The target is a DUF6714 family protein from an unclassified Pseudomonas, and the sequence used here may be just one domain of it. Its binding site spans several helices and loops, mixing acidic side chains with aromatic and other nonpolar surfaces.

Target sequence: MNWLEESKSLFATPRPDHFTNYQHCEECFEQDQTLLNSTIDDIGMEELGNPGWDPMCFVEPEGLIYYFPALVRLCLESSEEWSYIGQFLFHISYDGPQNRHVLTFSEAQRDFVVRFLDYLLETRAELISLYGEDDQLFAAIRIWSGQA

The starting design is a 73-residue minibinder: MLKHLKGVGNMNSEELKEAREALVEEGMEEGFTADEFNAVIEEFIEANDLTPKEQYAARTIRRAFRYKVYKAQ

This is the structural model for those sequences.
């Protein structure tokens, strides 16, 4: 399975004019600028790697869909040296079943997320445990599978 | 607030979760802005020579606080 190529197909959408509620506050504006100045293929841990300052925490649903292939790429590239998986899990699981992205993704996109989470469980379990994020992975699986 | 950060380098996963919840609650009650809270977290990281994993854990506390501030507005 080529997860990155499938994600680029399933999440192909026009680039939004703005990624965040940029008029809400200065932080939202700065994070919008970061995303406006990046591309799907080039965005990386310099922009997204601080869990305390990740633009994806506050991105509008259309913006998460647009950048979703980049998040998949960063999860696949994660290692003991740096990992994006915990941040990814946060974005798709906060607020539980009322997560904005759970409520917005198409059925095909939701199916991809469930399959990708199962893949991470099968192939990255030790890495996820190293960061203490096992419970969040299982929560994300329950949320996206429709099992509260 | 700094009391909850003492010993972050020695916390197990459950202790860190409890410390995070307490710090976030205290920061909200005291009316900290997201920037003020971030400054506290980053100063703690700088002062204590934390390992990359410990820095990550501290920054998840900042993330949790920033999210709470955003939701409250």
């Amino acid at each position: 399975m080529n997860w990155l190529e499938e994600s680029k197909s399933l999440f192909a959408t026009p680039r939004p004019d703005h990624f965040t509620n940029y008029q809400h506050c200065e932080e939202c504006f700065e994070q919008d600028q970061t995303l406006l100045n990046s591309t799907i293929d080039d965005i990386g841990m310099e922009e997204l790697g601080n869990p305390g300052w990740d633009p994806m925490c506050f991105v509008e649903p259309e913006g998460l869909i647009y950048y979703f292939p980049a998040l998949v790429r960063l999860c696949l590239e994660s290692s003991e040296e740096w990992s994006y998986i915990g941040q990814f899990l946060f974005h798709i699981s906060y607020d539980g079943p009322q997560n904005r992205h759970v409520l917005t993704f198409s059925e095909a996109q939701r199916d991809f997320v469930v399959r990708f989470l199962d893949y991470l469980l099968e192939t990255r379990a030790e890495l996820i445990s190293l960061y203490g994020e096992d419970d969040q992975l299982f929560a994300a699986i329950r949320i996206w599978s429709g099992q509260a | 607030m700094l009391k909850h950060l003492k010993g972050v380098g020695n916390m197990n996963s459950e202790e860190l979760k409890e410390a995070r919840e307490a710090l976030v609650e205290e920061g909200m009650e005291e009316g900290f802005t997201a920037d003020e809270f971030n400054a506290v977290i980053e100063e703690f990281i700088e002062a204590n020579d934390l390992t990359p994993k410990e820095q990550y854990a501290a920054r998840t506390i900042r993330r949790a606080f920033r999210y709470k501030v955003y939701k409250a507005q």

All structures and binding effects here are computed estimates that experiments would have to confirm. Mutated positions always belong to the binder.

## Positions 8 and 60

Problem: Do isoleucine in place of Val8 and serine in place of Thr60 improve predicted binding?

Solution: No, they make it much worse, and the starting design stays. Val8 lies in a loop without lasting target contact, while Thr60, in helix 3, rests against the target's Pro51. Serine lacks a methyl group that may suit that ring, but the variant cannot be placed reliably, and neither mutation is tested alone.

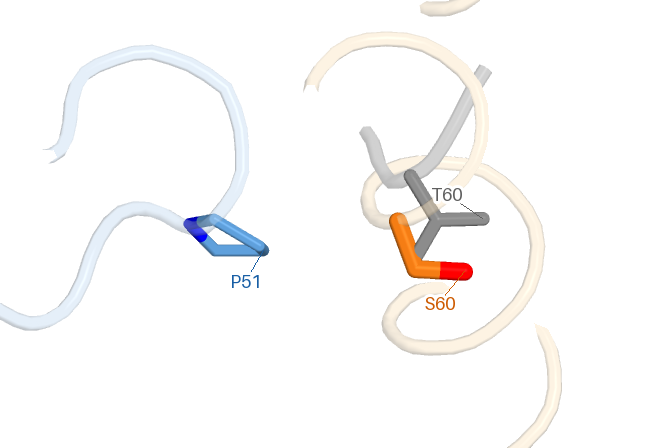
Serine in place of Thr60 near the target's Pro51, with the old side chain gray, the new one orange and target residues blue. Dashes in these pictures mark polar contacts in a single prediction; the text counts only contacts that most of the models share.

## Positions 63, 67 and 71

Problem: With lysine in place of both Arg63 and Tyr67, and glutamate in place of Lys71, is the binder expected to bind more or less avidly?

Solution: Far less avidly, it seems, so the mutations are dropped. Arg63 lies against the target's Pro51, Cys57 and Phe90, Tyr67 against its Phe90 and Tyr94, and both Tyr67 and Lys71 bond with its Asp95. No reliable binding mode emerges. Removing an aromatic ring and putting an acid near Asp95 could both contribute.

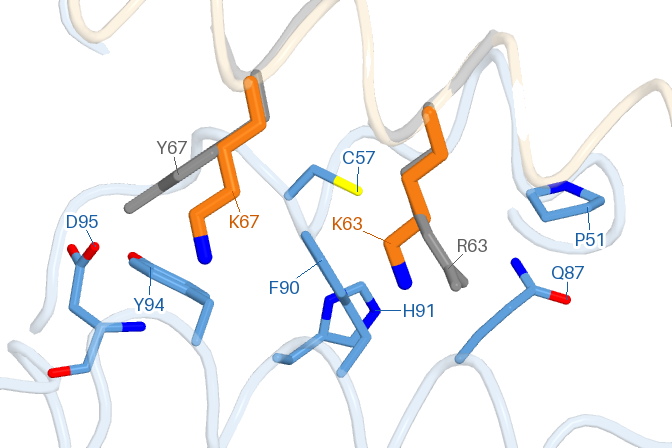
Lysines in place of Arg63 and Tyr67, overlaid on the earlier design's pose, near the target's Pro51, Cys57, Phe90, Tyr94 and Asp95.

## Position 70

Problem: Evaluate the effect of histidine in place of Tyr70 on predicted affinity.

Solution: Predicted affinity decreases, and tyrosine stays. Tyr70, late in helix 3, nestles among the target's His24, Cys28 and Phe58. The smaller, more polar histidine may fill this space less well in the starting design, though the variant's placement is too uncertain to tell.

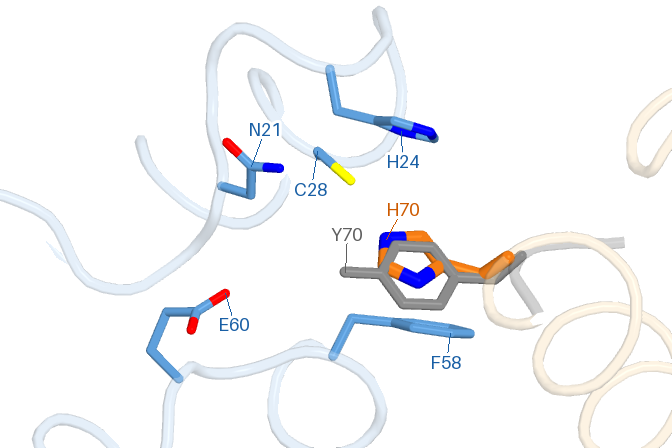
Histidine in place of Tyr70 beside the target's His24, Cys28 and Phe58.

## Positions 66 and 73

Problem: Judge the variant with aspartate in place of both Arg66 and Gln73: does modelled binding drop?

Solution: Yes, sharply, and the variant is discarded. Arg66 forms a salt bridge with the target's Glu27 and leans on its Phe58, while the terminal Gln73 hydrogen-bonds to its His24. No dependable complex is found. Charge repulsion from Glu27 is a plausible cause, but the mutations cannot be separated.

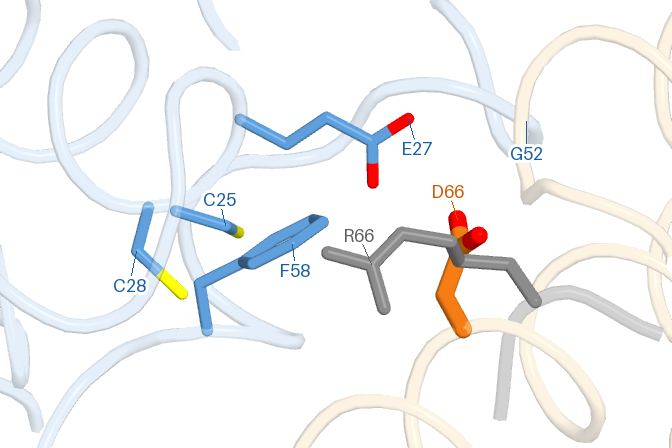
Aspartate in place of Arg66 near the target's Glu27 and Phe58.

## Position 13

Problem: Predict the consequence of lysine in place of Ser13 for target engagement.

Solution: Engagement is predicted to weaken, so serine remains. Ser13, in helix 1, only grazes the target's Gly132, and the variant has no well-defined placement. So faint a contact does not explain the loss.

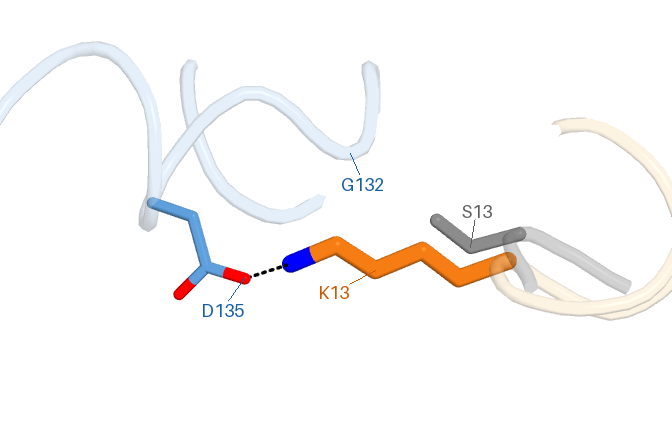
Lysine in place of Ser13 near the target's Gly132 and Asp135.

## Position 63

Problem: Is the variant with methionine in place of Arg63 a stronger predicted binder than the best design so far?

Solution: No, weaker, and the starting design stands. Methionine might seem suited to the target's nonpolar Pro51, Cys57 and Phe90, which surround Arg63, yet the variant finds no convincing fit. Arginine's reach and flat, charged tip probably offer something that a flexible nonpolar chain lacks.

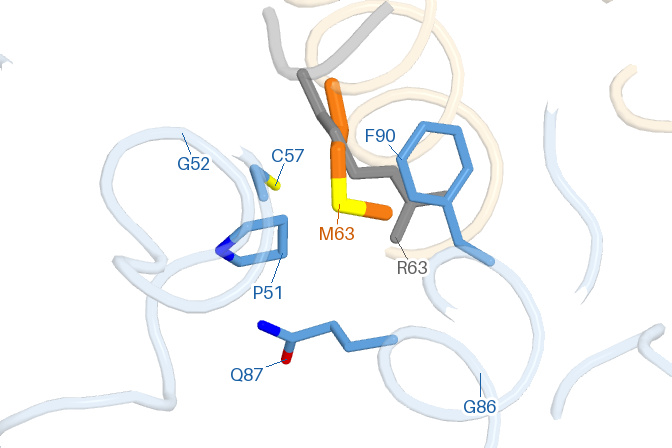
Methionine in place of Arg63 among the target's Pro51, Cys57 and Phe90.

## Position 35

Problem: Does lysine in place of Asp35 improve predicted binding?

Solution: Yes, and this becomes the best design so far. Asp35, in helix 2, holds a negative charge near the target's Glu27, whereas lysine forms a salt bridge with its Glu26. Turning repulsion into attraction likely explains the gain. The binder's Arg66 also gains a hydrogen bond to the target's Gln31, and its Tyr67 trades contact with the target's Phe90 for Phe58.

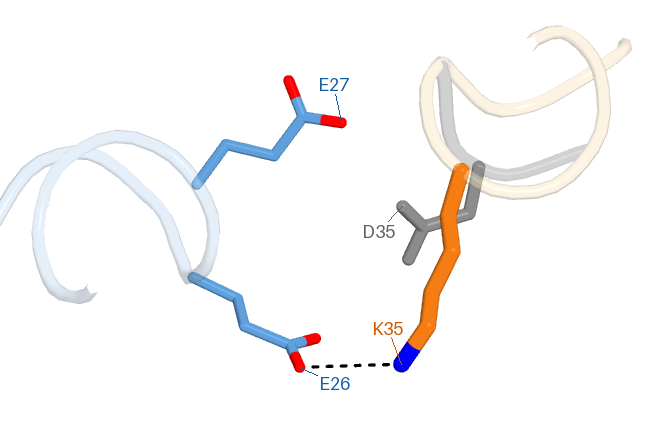
Lysine in place of Asp35 beside the target's Glu26 and Glu27.

## Position 59

Problem: With phenylalanine in place of Arg59, is the binder expected to bind more or less avidly?

Solution: Less avidly, it seems, so arginine stays. Phenylalanine keeps arginine's contacts with the target's Asn50 and Pro51 and adds Gly52. Elsewhere, the binder's Tyr67 regains the target's Phe90, while its Arg62 loses a salt bridge to the target's Glu27. This loop may prefer arginine's polar tip to extra nonpolar surface.

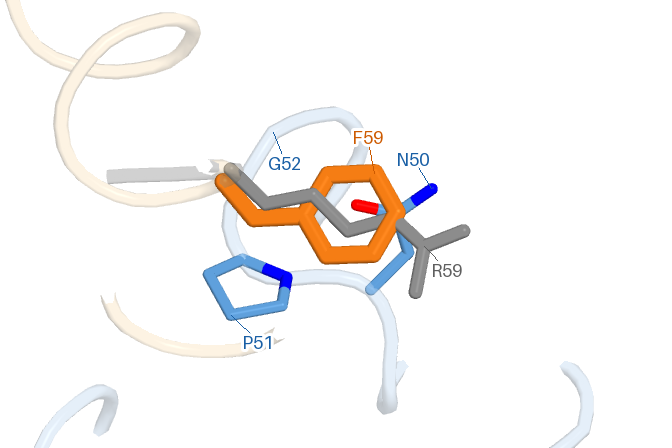
Phenylalanine in place of Arg59 against the target's Asn50, Pro51 and Gly52.

## Positions 34 and 63

Problem: Evaluate the effect of asparagine in place of Ala34 and lysine in place of Arg63 on predicted affinity.

Solution: Predicted affinity decreases greatly, and neither mutation is kept. Ala34 merely brushes the target's Glu27, whereas Arg63 is lodged against its Pro51, Cys57 and Phe90. The variant cannot be positioned with confidence. The earlier methionine result casts suspicion on losing Arg63, although asparagine may contribute.

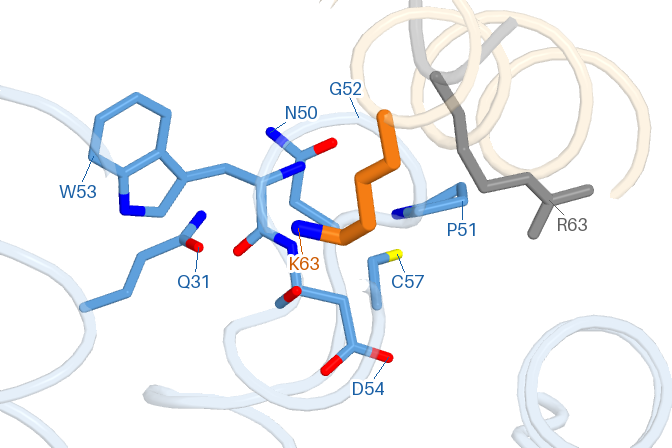
Lysine in place of Arg63, overlaid on the earlier design's pose, near the target's Pro51, Gly52 and Cys57.

## Positions 53 and 66

Problem: Judge the variant with phenylalanine in place of Lys53 and valine in place of Arg66: does modelled binding drop?

Solution: Yes, steeply, so the Lys35 design remains the best so far. Lys53 now only skims the target's Leu130, but Arg66 engages its Glu27, Gln31 and Phe58. No trustworthy pose results. Short, uncharged valine cannot reproduce arginine's polar bonds, a possible cause that is not isolated here.

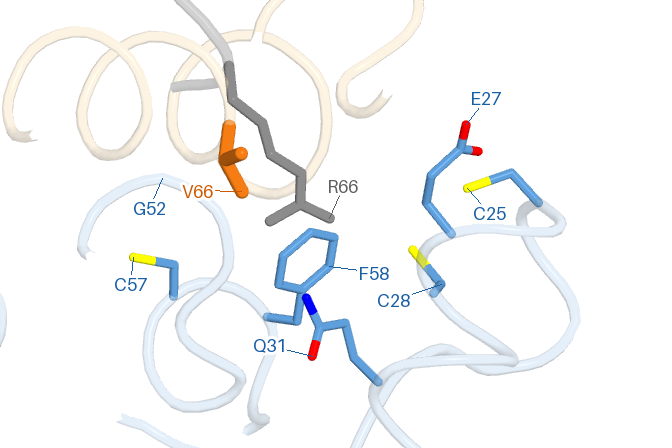
Valine in place of Arg66 near the target's Glu27, Gln31 and Phe58.

## Positions 53, 67 and 70

Problem: Predict how arginine in place of Lys53, isoleucine in place of Tyr67 and histidine in place of Tyr70 affect target engagement.

Solution: Engagement is predicted to strengthen, and all three are carried forward. Arg53 settles against the target's Tyr131. Ile67 gives up tyrosine's hydrogen bond to the target's Asp95 but adds Phe90 to its Phe58 and Tyr94 contacts, a natural setting for a nonpolar side chain. His70 keeps tyrosine's neighbours and hydrogen-bonds to the target's His24, while the binder's Gln73 loses its bond there.

No single mutation can take the credit. Histidine alone fared worse in the starting design, so either its effect depends on context or the other mutations outweigh it.

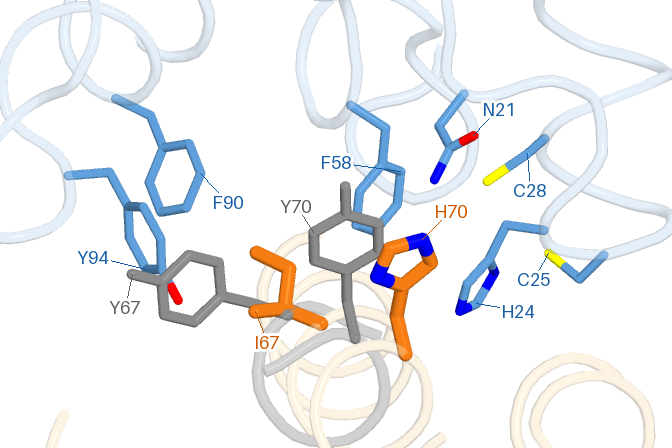
Histidine in place of Tyr70 and isoleucine in place of Tyr67 near the target's His24, Cys28, Phe58, Phe90 and Tyr94.

## Position 59 again

Problem: Is the variant with lysine in place of Arg59 a stronger predicted binder than the best design so far?

Solution: No, much weaker, and arginine is retained. Lysine still meets the target's Pro51 but loses Asn50. Together with the phenylalanine result, this suggests that neither charge nor a flat surface suffices alone, and arginine supplies both.

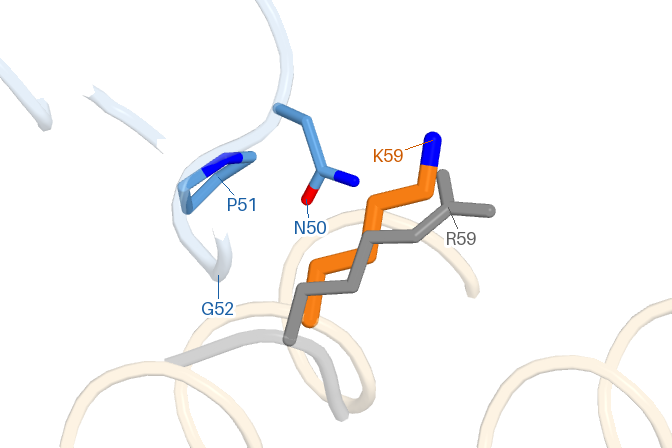
Lysine in place of Arg59 near the target's Asn50, Pro51 and Gly52.

## Positions 52 and 62

Problem: Do tyrosine in place of Pro52 and lysine in place of Arg62 improve predicted binding?

Solution: No, they make it worse, and both are dropped. Pro52 lightly touches the target's Glu80, Glu81 and Tyr131, while tyrosine presses against its Trp82 and Tyr131. Lys62 stays against the target's Gly52 but lacks arginine's salt bridge to Glu27. The binder's Tyr56 also shifts from the target's Gly86 to Gln87. These mixed changes do not identify a cause.

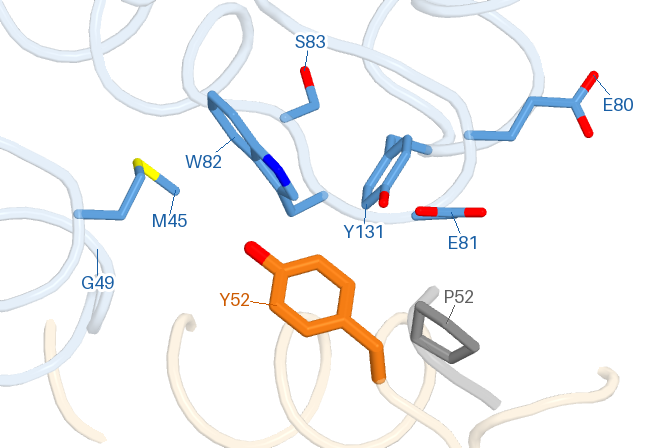
Tyrosine in place of Pro52 near the target's Glu80, Glu81, Trp82 and Tyr131.

## Position 42

Problem: With aspartate in place of Glu42, is the binder expected to bind more or less avidly?

Solution: Far less avidly, it seems, so glutamate stays. Glu42, in helix 2, just reaches the target's Asn50, and the shorter aspartate makes no lasting contact. This small change does not account for so large a loss.

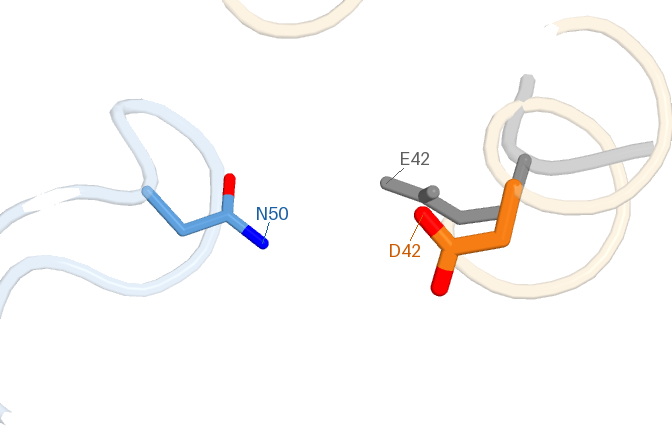
Aspartate in place of Glu42 near the target's Asn50.

## Positions 34 and 62

Problem: Evaluate the effect of glutamine in place of Ala34 and glycine in place of Arg62 on predicted affinity.

Solution: Predicted affinity increases, giving a new best design so far. Gln34 reaches the target's Trp53, as Lys35 now does too. Gly62 forfeits the salt bridge to the target's Glu27 and only grazes its Gly52, whose backbone gains a hydrogen bond from the binder's Asn38. The binder's Thr60 also regains the target's Pro51. Removing arginine's bulk may let helix 2 approach this loop, though neither mutation is tested alone.

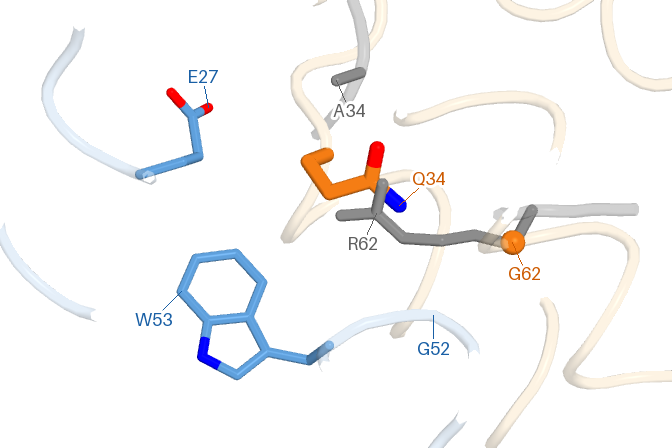
Glycine in place of Arg62 and glutamine in place of Ala34 near the target's Glu27, Gly52 and Trp53.

## Position 56

Problem: Judge the variant with arginine in place of Tyr56: does modelled binding drop?

Solution: Yes, it drops heavily, and tyrosine is kept. Tyr56 touches the target's Pro51, Gly86 and Tyr131 and hydrogen-bonds to its Glu133. Arginine makes a salt bridge with Glu133 but loses Pro51, and the binder's Gln34 and Thr60 lose their target contacts. The ring's fit apparently matters more than the new charge pair.

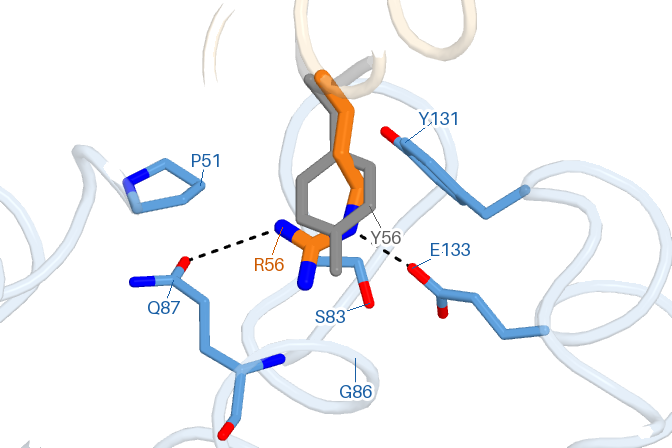
Arginine in place of Tyr56 among the target's Pro51, Gly86, Tyr131 and Glu133.

## What this target wants from a binder

The best design overall carries Gln34, Lys35, Arg53, Gly62, Ile67 and His70. It is predicted to bind far better than the start, with a confidently modelled interface.

Final sequence: MLKHLKGVGNMNSEELKEAREALVEEGMEEGFTQKEFNAVIEEFIEANDLTPREQYAARTIGRAFRIKVHKAQ

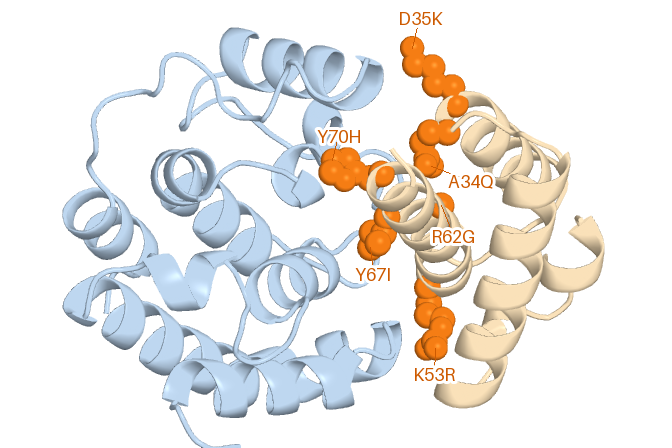
The final complex, with the target pale blue, the binder pale orange and side chains that differ from the start as orange spheres.

The predictions favor an interface carried by helix 3. Around the target's Pro51, they favor an aromatic ring at binder position 56 and arginine at 59 and 63. With less direct evidence, they support Thr60, Arg66 against the target's Glu27 and Phe58, and Arg53, nonpolar Ile67 and His70 as a set.

On helix 2, they favor a positive charge at 35, where lysine ends up paired with the target's Glu30, and Gln34 against the target's Trp53 in combination with Gly62.

They argue against placing acids beside the target's acidic patch, shortening Glu42 or putting lysine at 13. They also warn against assuming that lysine can stand in for arginine, or that a new salt bridge repays the loss of a well-fitted ring.